# Designing a minibinder for YbgC

A glutamate projects from a helix of the target, the acyl-CoA thioester hydrolase YbgC from Spirochaetota, placing a negative charge near hydrophobic side chains and an open strand edge. A 73-residue minibinder meets this site with its first helix and first strand.

Target sequence: MHIFPVRVYYSDTDCGGIVYHARYLDFAEHARTELLREIAQRHRFDGNQSAMLNLSKTGFVVKSITIDYRKPAKLDDLLEVRTTVTSMKRFSMTLTQQVFKDEDLIADLLVKVAAIHLDTLKPQPLGDDLQKAFLGG

Starting binder: SSAEEIRRATRRALELALREFFRRNPHFDHHHGYGHLRVDIEVFLLRDSRGRLWAEVAVDVEGEVESYMYLLQ

Co-folded model of the target and the binder:
Amino acid sequence: MHIFPVRVYYSDTDCGGIVYHARYLDFAEHARTELLREIAQRHRFDGNQSAMLNLSKTGFVVKSITIDYRKPAKLDDLLEVRTTVTSMKRFSMTLTQQVFKDEDLIADLLVKVAAIHLDTLKPQPLGDDLQKAFLGG
Amino acid sequence: SSAEEIRRATRRALELALREFFRRNPHFDHHHGYGHLRVDIEVFLLRDSRGRLWAEVAVDVEGEVESYMYLLQ
Repeated sequence: MHIFPVRVYYSDTDCGGIVYHARYLDFAEHARTELLREIAQRHRFDGNQSAMLNLSKTGFVVKSITIDYRKPAKLDDLLEVRTTVTSMKRFSMTLTQQVFKDEDLIADLLVKVAAIHLDTLKPQPLGDDLQKAFLGG
Repeated sequence: SSAEEIRRATRRALELALREFFRRNPHFDHHHGYGHLRVDIEVFLLRDSRGRLWAEVAVDVEGEVESYMYLLQ
């Protein structure tokens, strides 16, 4: 499980100081990016996700997201995005991302990403080393 | 960097689509509603005849489905 801290700022909120729906997508995406960066550093990639993917022309692209908005978050809240890889397939993976304020579950995301060759838009296999890395190698 | 640019553009497309959905359908805004709200989003990638990359973003909230097109590249 990967934990990414997020402070809620004015730009994340509506006029009532409540984090609005679309901002949770950004929090979750940043958490996924930092998870990929950490994995790349541990597994002897150059520590730059984009350089690795650019060389192979493979992109990790969101295919679907399901979001369950359970409780509001407010200006100046300190949130945690908790990310777990819940399944791995040859060409895709599923992540559960939970947004917590302390012990309170604020939002719950189920994210499906695919590995795609960016020039052709065709699926690209996730190599065995990457699959092991995401599952806790 | 092209992979990073597409990833960032896709993230922005998802945010814009969700914002537009609630702008057009304010009765689903959970800030003023009751109970849990579940949103389903699907992304389809397309290339046009000039080679430009697009995202079609479909947003489904309680059976109300709307789709939006965004240029990624």

That glutamate, target E29, initially forms salt bridges with binder R7 and R11, while binder residues 37, 39, 41 and 43 pair with the target strand through their backbones. Every structure and binding effect here comes from computation, not experiment.

Each mutant is made from the current lead, the best design so far, and compared with it. Residues belong to the binder unless marked as the target's.

## The strand edge and the acidic patch

Is L37Y/V39T/E4D/L53A worth synthesizing for tighter binding?

Result: Probably not; predicted binding looks unchanged, so the starting design stays. L37 and V39 normally pair with the target strand and rest against target Y69. Their more polar replacements lose these contacts as the binder shifts and F44 meets target K63. Positions 4 and 53 offer little contact either way. The contacts do not explain why the losses cost so little.

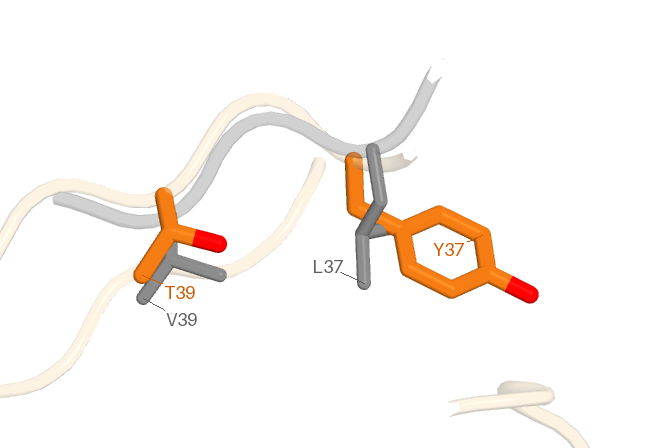
L37Y/V39T, with the old binder laid onto the new pose, shows old side chains in gray and new in orange; target residues, otherwise blue, are too distant to draw. Only one of the repeated predictions is pictured each time, with dashes for its possible hydrogen bonds; some don't hold up in repeat predictions, and the text doesn't count them.

Which binds more tightly, R11L/I41T/E42I or the current lead?

Result: The current lead, by a wide predicted margin. The mutant cannot be placed reliably. Leucine cannot reproduce the salt bridges from helix residue R11 to target D26 and E29, which may contribute. However, the strand also changes at I41, previously paired with target I65, and at the peripheral E42.

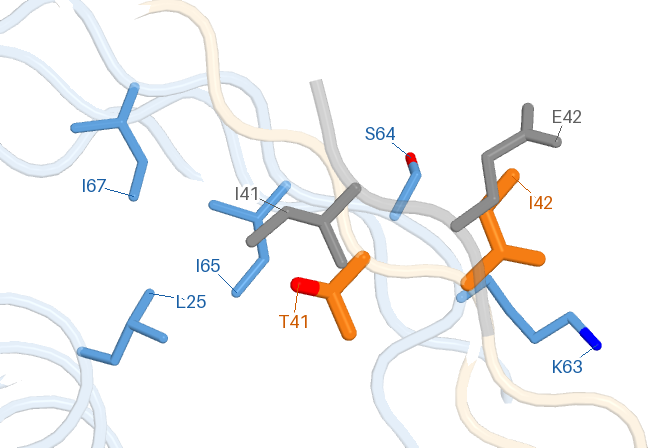
I41T/E42I is laid onto the earlier pose beside target L25, K63, S64, I65 and I67.

Could you tell me whether S1M/R11K improves affinity?

Result: No, predicted affinity drops, and no dependable pose emerges. S1 has no lasting target contact, so suspicion falls on position 11. Lysine keeps arginine's charge but changes its reach and hydrogen bonding, suggesting that charge alone does not satisfy this acidic patch.

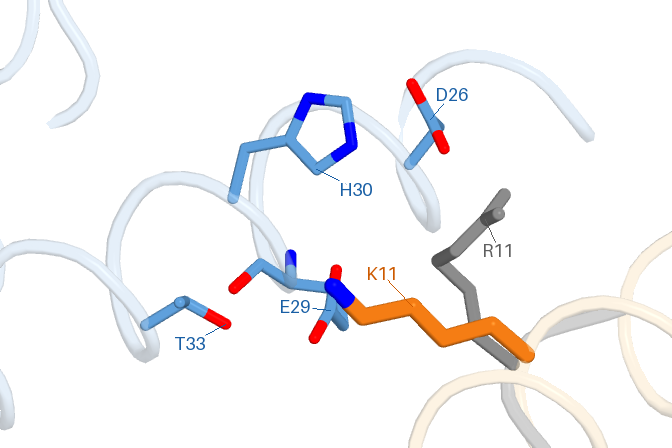
R11K is laid onto the earlier pose beside target D26, E29, H30 and T33.

Is R11A/L14V/R47L/L53E any cause for concern?

Result: Yes, binding is predicted to worsen greatly, and the pose is uncertain. Alanine removes the group that bridges target D26 and E29, while valine shortens the side chain facing target V62. R47 and L53 only graze target L121, making the helix edits likelier causes, though neither is isolated.

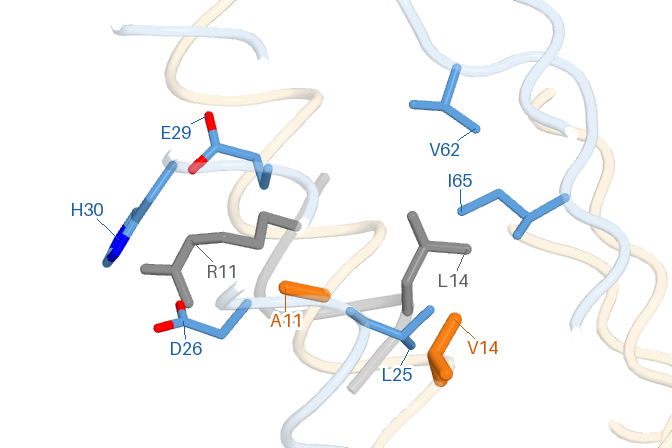
R11A/L14V is laid onto the earlier pose near target D26, E29, V62 and I65.

## The middle of the binder helix

Would L14I/E15K/I41M/L46F be worth making for a tighter grip?

Result: Probably not; modelled binding is about the same, and the edits are set aside. The binder shifts, losing position 14's packing with target V62, position 15's salt bridge to target R23 and position 41's pairing with target I65. Position 46 still makes no steady contact. These losses leave the even outcome unexplained.

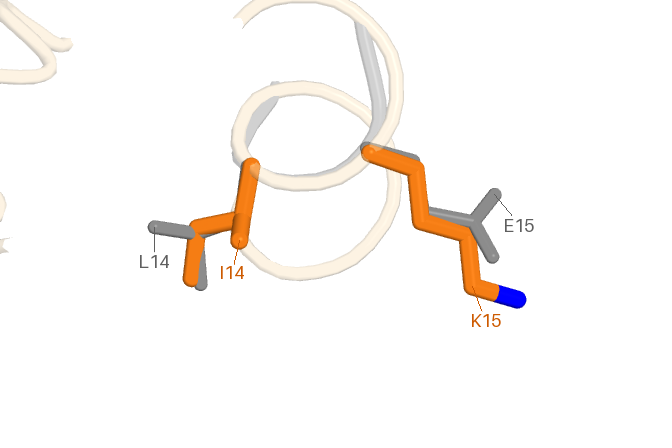
E15K/L14I appears with the old binder laid onto the new pose and no target residue near enough to draw.

Between E15R/L18I/F28H/R47E and the current lead, which binds better?

Result: The current lead is predicted to. R15 trades a salt bridge with target R23 for one with target D26, and I18 retains leucine's contacts with target H21, A22 and L25. Loop position 28 stays unengaged, and position 47 loses a faint touch on target L121. Nothing here clearly accounts for the decline.

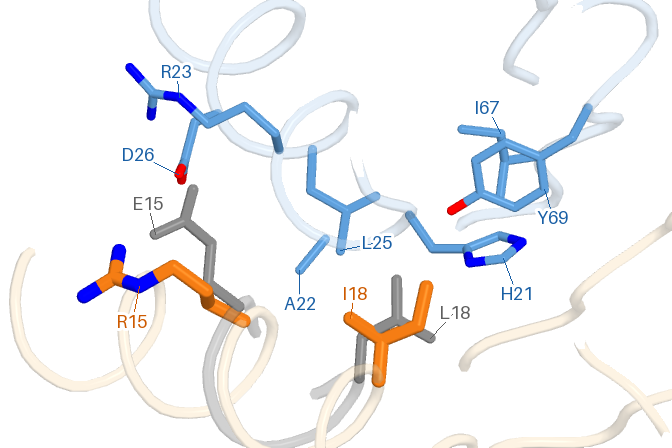
L18I/E15R is shown near target H21, A22, R23, L25 and D26.

Does R11N/L14M/F28L/V39A improve affinity?

Result: Yes, predicted affinity improves, and this mutant becomes the current lead. Flexible M14 reaches target I65 as well as V62, plausibly filling the hydrophobic surface better. N11 gives up the salt bridges but still lies against target E29, so arginine is not indispensable. A39 keeps its backbone bond to target I67 while losing contact with target Y69, and L28 remains unengaged. No single edit can take the credit.

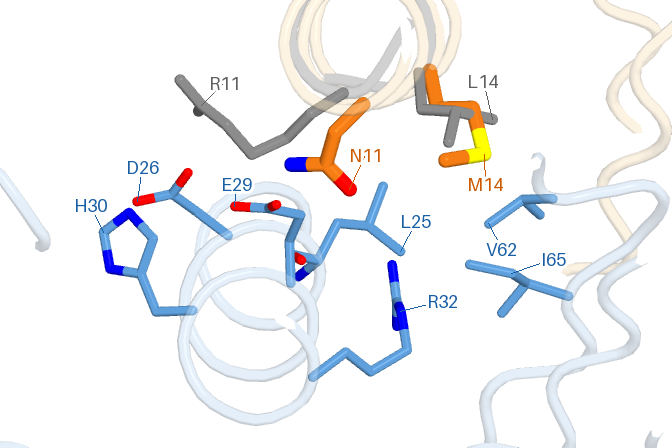
R11N/L14M is shown near target D26, E29, R32, V62 and I65.

Should I worry about what E15D/F22W/G35D does to binding?

Result: Yes, binding is expected to weaken. The binder adopts a different pose. Shorter D15 loses glutamate's contacts with target R23, L25 and D26, bulkier W22 leaves target H21, and loop residue D35 no longer grazes target Y69. Any of the three could drive the rearrangement.

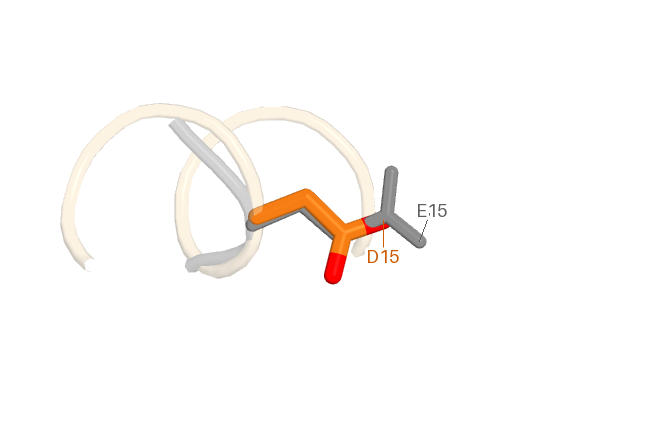
E15D appears with the old binder laid onto the new pose and no target residue within drawing range.

Is E15A/V43A worth synthesizing for tighter binding?

Result: Likely yes; predicted binding improves, and both edits carry forward. E15 bridges to target R23 but also sits near the like charge of target D26. Alanine keeps the contact with target L25 and may relieve that repulsion. On the strand, A43 preserves the backbone bond to target K63. N11 also gains a hydrogen bond to target R32, so the benefit could have several sources.

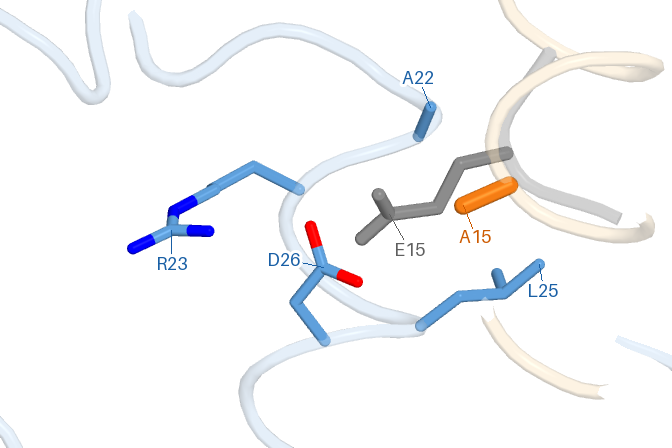
E15A is shown with target A22, R23, L25 and D26.

## The start of the helix and the paired strand

Which holds the target more tightly, I6L/D40E or the current lead?

Result: The mutant is predicted to, and it takes over as the current lead. Helix position 6 moves its hydrophobic contact from target L118 to V61. On the strand, E40 loses aspartate's hydrogen bond to target T66, while elsewhere N11 gains one to target D26. A better-seated helix is one possible explanation.

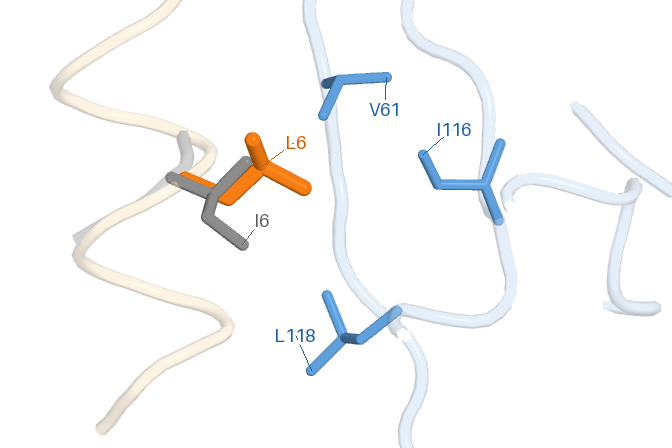
I6L is shown with target V61, I116 and L118.

Can you say whether A15E/L37Q/R38L/A39M raises affinity?

Result: It does not; computed affinity falls sharply. The pose changes and all four positions disengage. Gone are the packing with target L25, the backbone bonds to target I67 and Y69, and R38's salt bridge to target D68. Changing three consecutive side chains may unsettle strand pairing, although the restored E15 could also contribute.

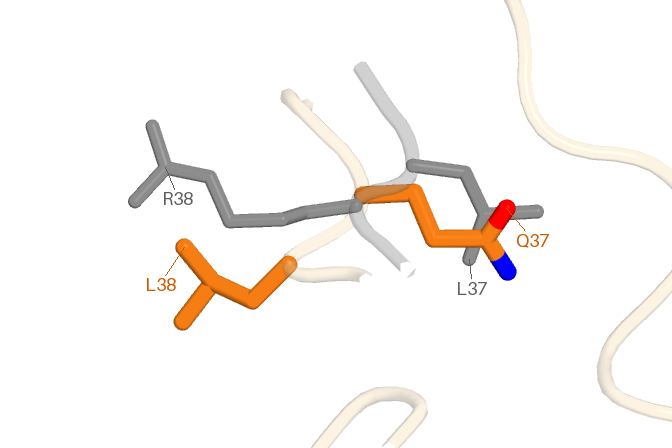
L37Q/R38L appears with the old binder laid onto the new pose and no target residue close enough to show.

Need I be concerned about L6G/R38S/E40A?

Result: Yes, modelled binding worsens. Glycine removes the side chain resting on target V61 and generally destabilizes helices. S38 hydrogen-bonds to target D68 but lacks arginine's salt bridge and packing. Position 40 remains marginal beside target I65 and T66, so the other two edits seem likelier causes.

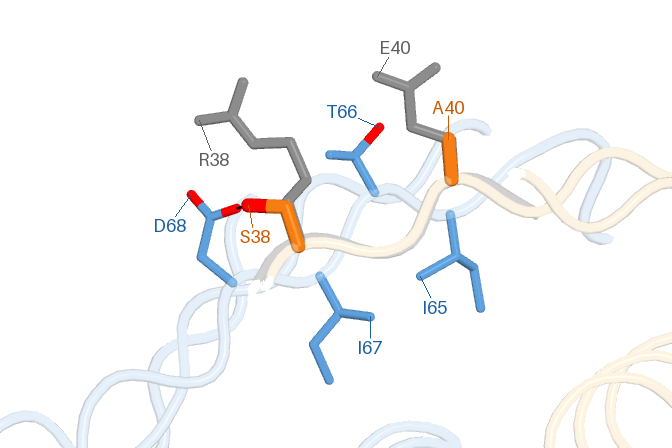
R38S/E40A is shown with target I65, T66, I67 and D68.

If tighter binding is the goal, is R7Q/A15E worth making?

Result: No, it is predicted to bind worse. Q7 hydrogen-bonds to target E29 and T33, but loses arginine's salt bridge and its packing against target L36 and F60. E15 again puts negative charge near target D26, and N11 loses its bond to that residue. Either edit could be costly.

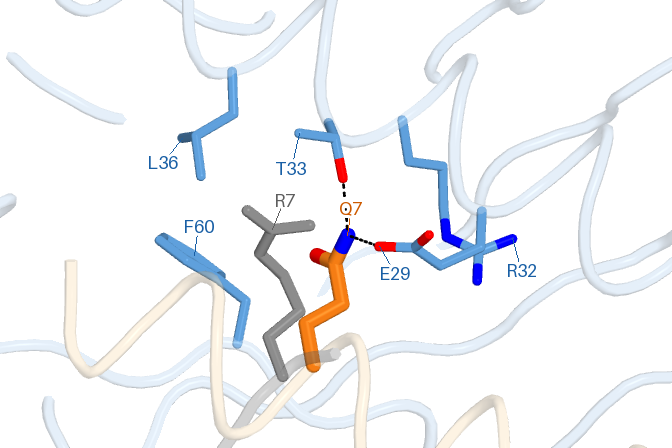
R7Q is shown with target E29, R32, T33, L36 and F60.

Compare T10V/D29A/L46F with the current lead: which binds more tightly?

Result: The mutant, by prediction, so it becomes the current lead. T10 only skims target V61 and V62, whereas V10 settles against target V61. Swapping a hydroxyl for a methyl plausibly suits this nonpolar surface. The other edits reduce contact: loop position 29 with target H21, and strand position 46 with target L121. Their share in the gain is unresolved.

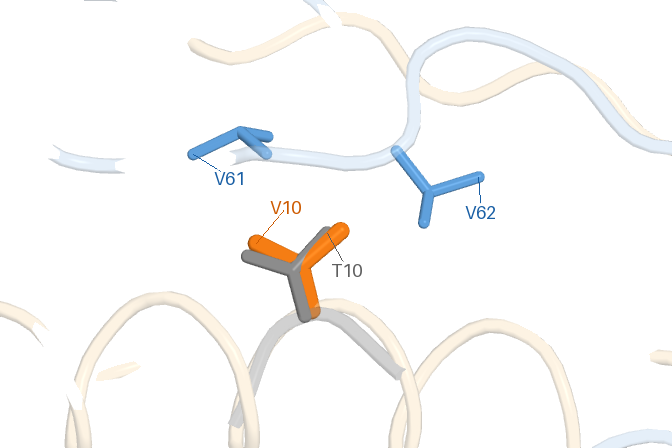
T10V is shown with target V61 and V62.

## Across the helix and strand faces

Would you tell me whether A15K/E40I improves affinity?

Result: No, predicted affinity holds steady, and neither edit is kept. K15 replaces alanine's contact with target L25 with packing on target A22 and a salt bridge to target D26, but approaches positively charged target R23. Lost hydrogen bonds from N11 and R19 may also offset the new bridge. Position 40 stays marginal.

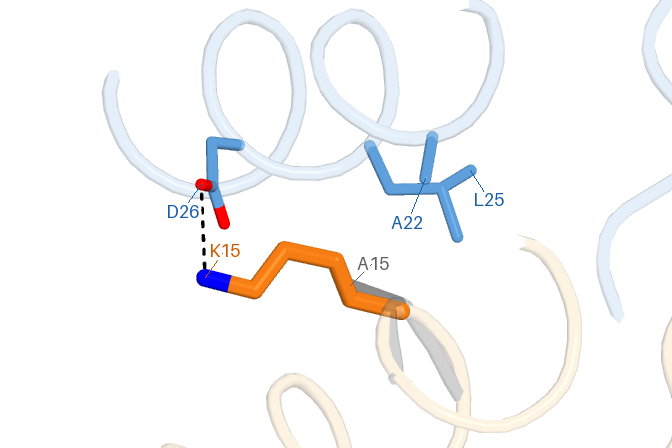
A15K is shown with target A22, L25 and D26.

Is there reason to worry about R38H/A43E?

Result: Yes, binding is predicted to be much weaker. Shorter, mostly neutral H38 loses the salt bridge to target D68 and most of arginine's packing. E43 keeps its backbone pairing, touches target V62 and adds a salt bridge to target K63, while N11 loses its bond to target R32. The loss at 38 may dominate, but placing a charge beside target V62 could also cost.

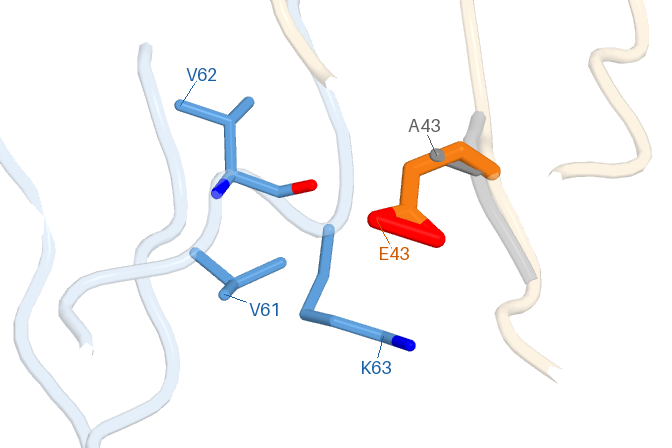
A43E is shown with target V61, V62 and K63.

Does M14L/A39T/L45Y merit synthesis for tighter binding?

Result: No, expected binding is far worse. L14 retains target V62 but loses methionine's reach to target S64 and I65. T39 keeps its backbone bond to target I67. Y45 turns a marginal strand position into contacts with target V61 and V62, yet R7 loses its hold on target E29 and T33. Local gains may come at the helix's expense.

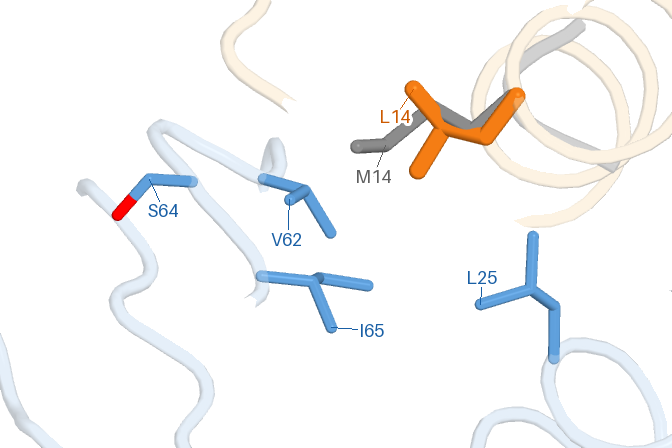
M14L is shown with target L25, V62, S64 and I65.

## The whole interface

The best design is the lead produced by T10V/D29A/L46F, which also carries R11N/L14M/F28L/V39A, E15A/V43A and I6L/D40E. It is predicted to bind far better than the start, with a confidently modelled interface.

Final binder: SSAEELRRAVNRAMALALREFFRRNPHLAHHHGYGHLRAEIEAFLFRDSRGRLWAEVAVDVEGEVESYMYLLQ

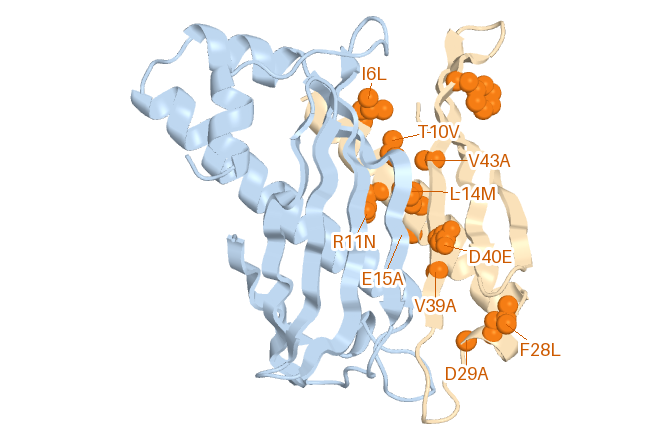
The final complex shows the target in pale blue and the binder in pale orange, with side chains that differ from the start as orange spheres.

On the helix, the predictions favor a long, positive R7 beside target E29, and a neutral N11 that hydrogen-bonds to target D26 and R32. Hydrophobic residues complete this face: L6 and V10 on target V61, M14 across target V62 and I65, A15 and L18 on target L25, and F22 on target H21.

On the strand, they favor backbone pairing through positions 37, 39, 41 and 43, with small side chains at 39 and 43 and R38 bridging to target D68. Position 40 appears more permissive.

The predictions argue against acids at 15, glycine at 6, replacing R7, M14 or R38, and leucine, lysine or alanine at 11. Because the edits come in groups, these preferences remain inferences. Overall, the predictions favor keeping helix and strand seated together over adding a salt bridge at the cost of existing contacts.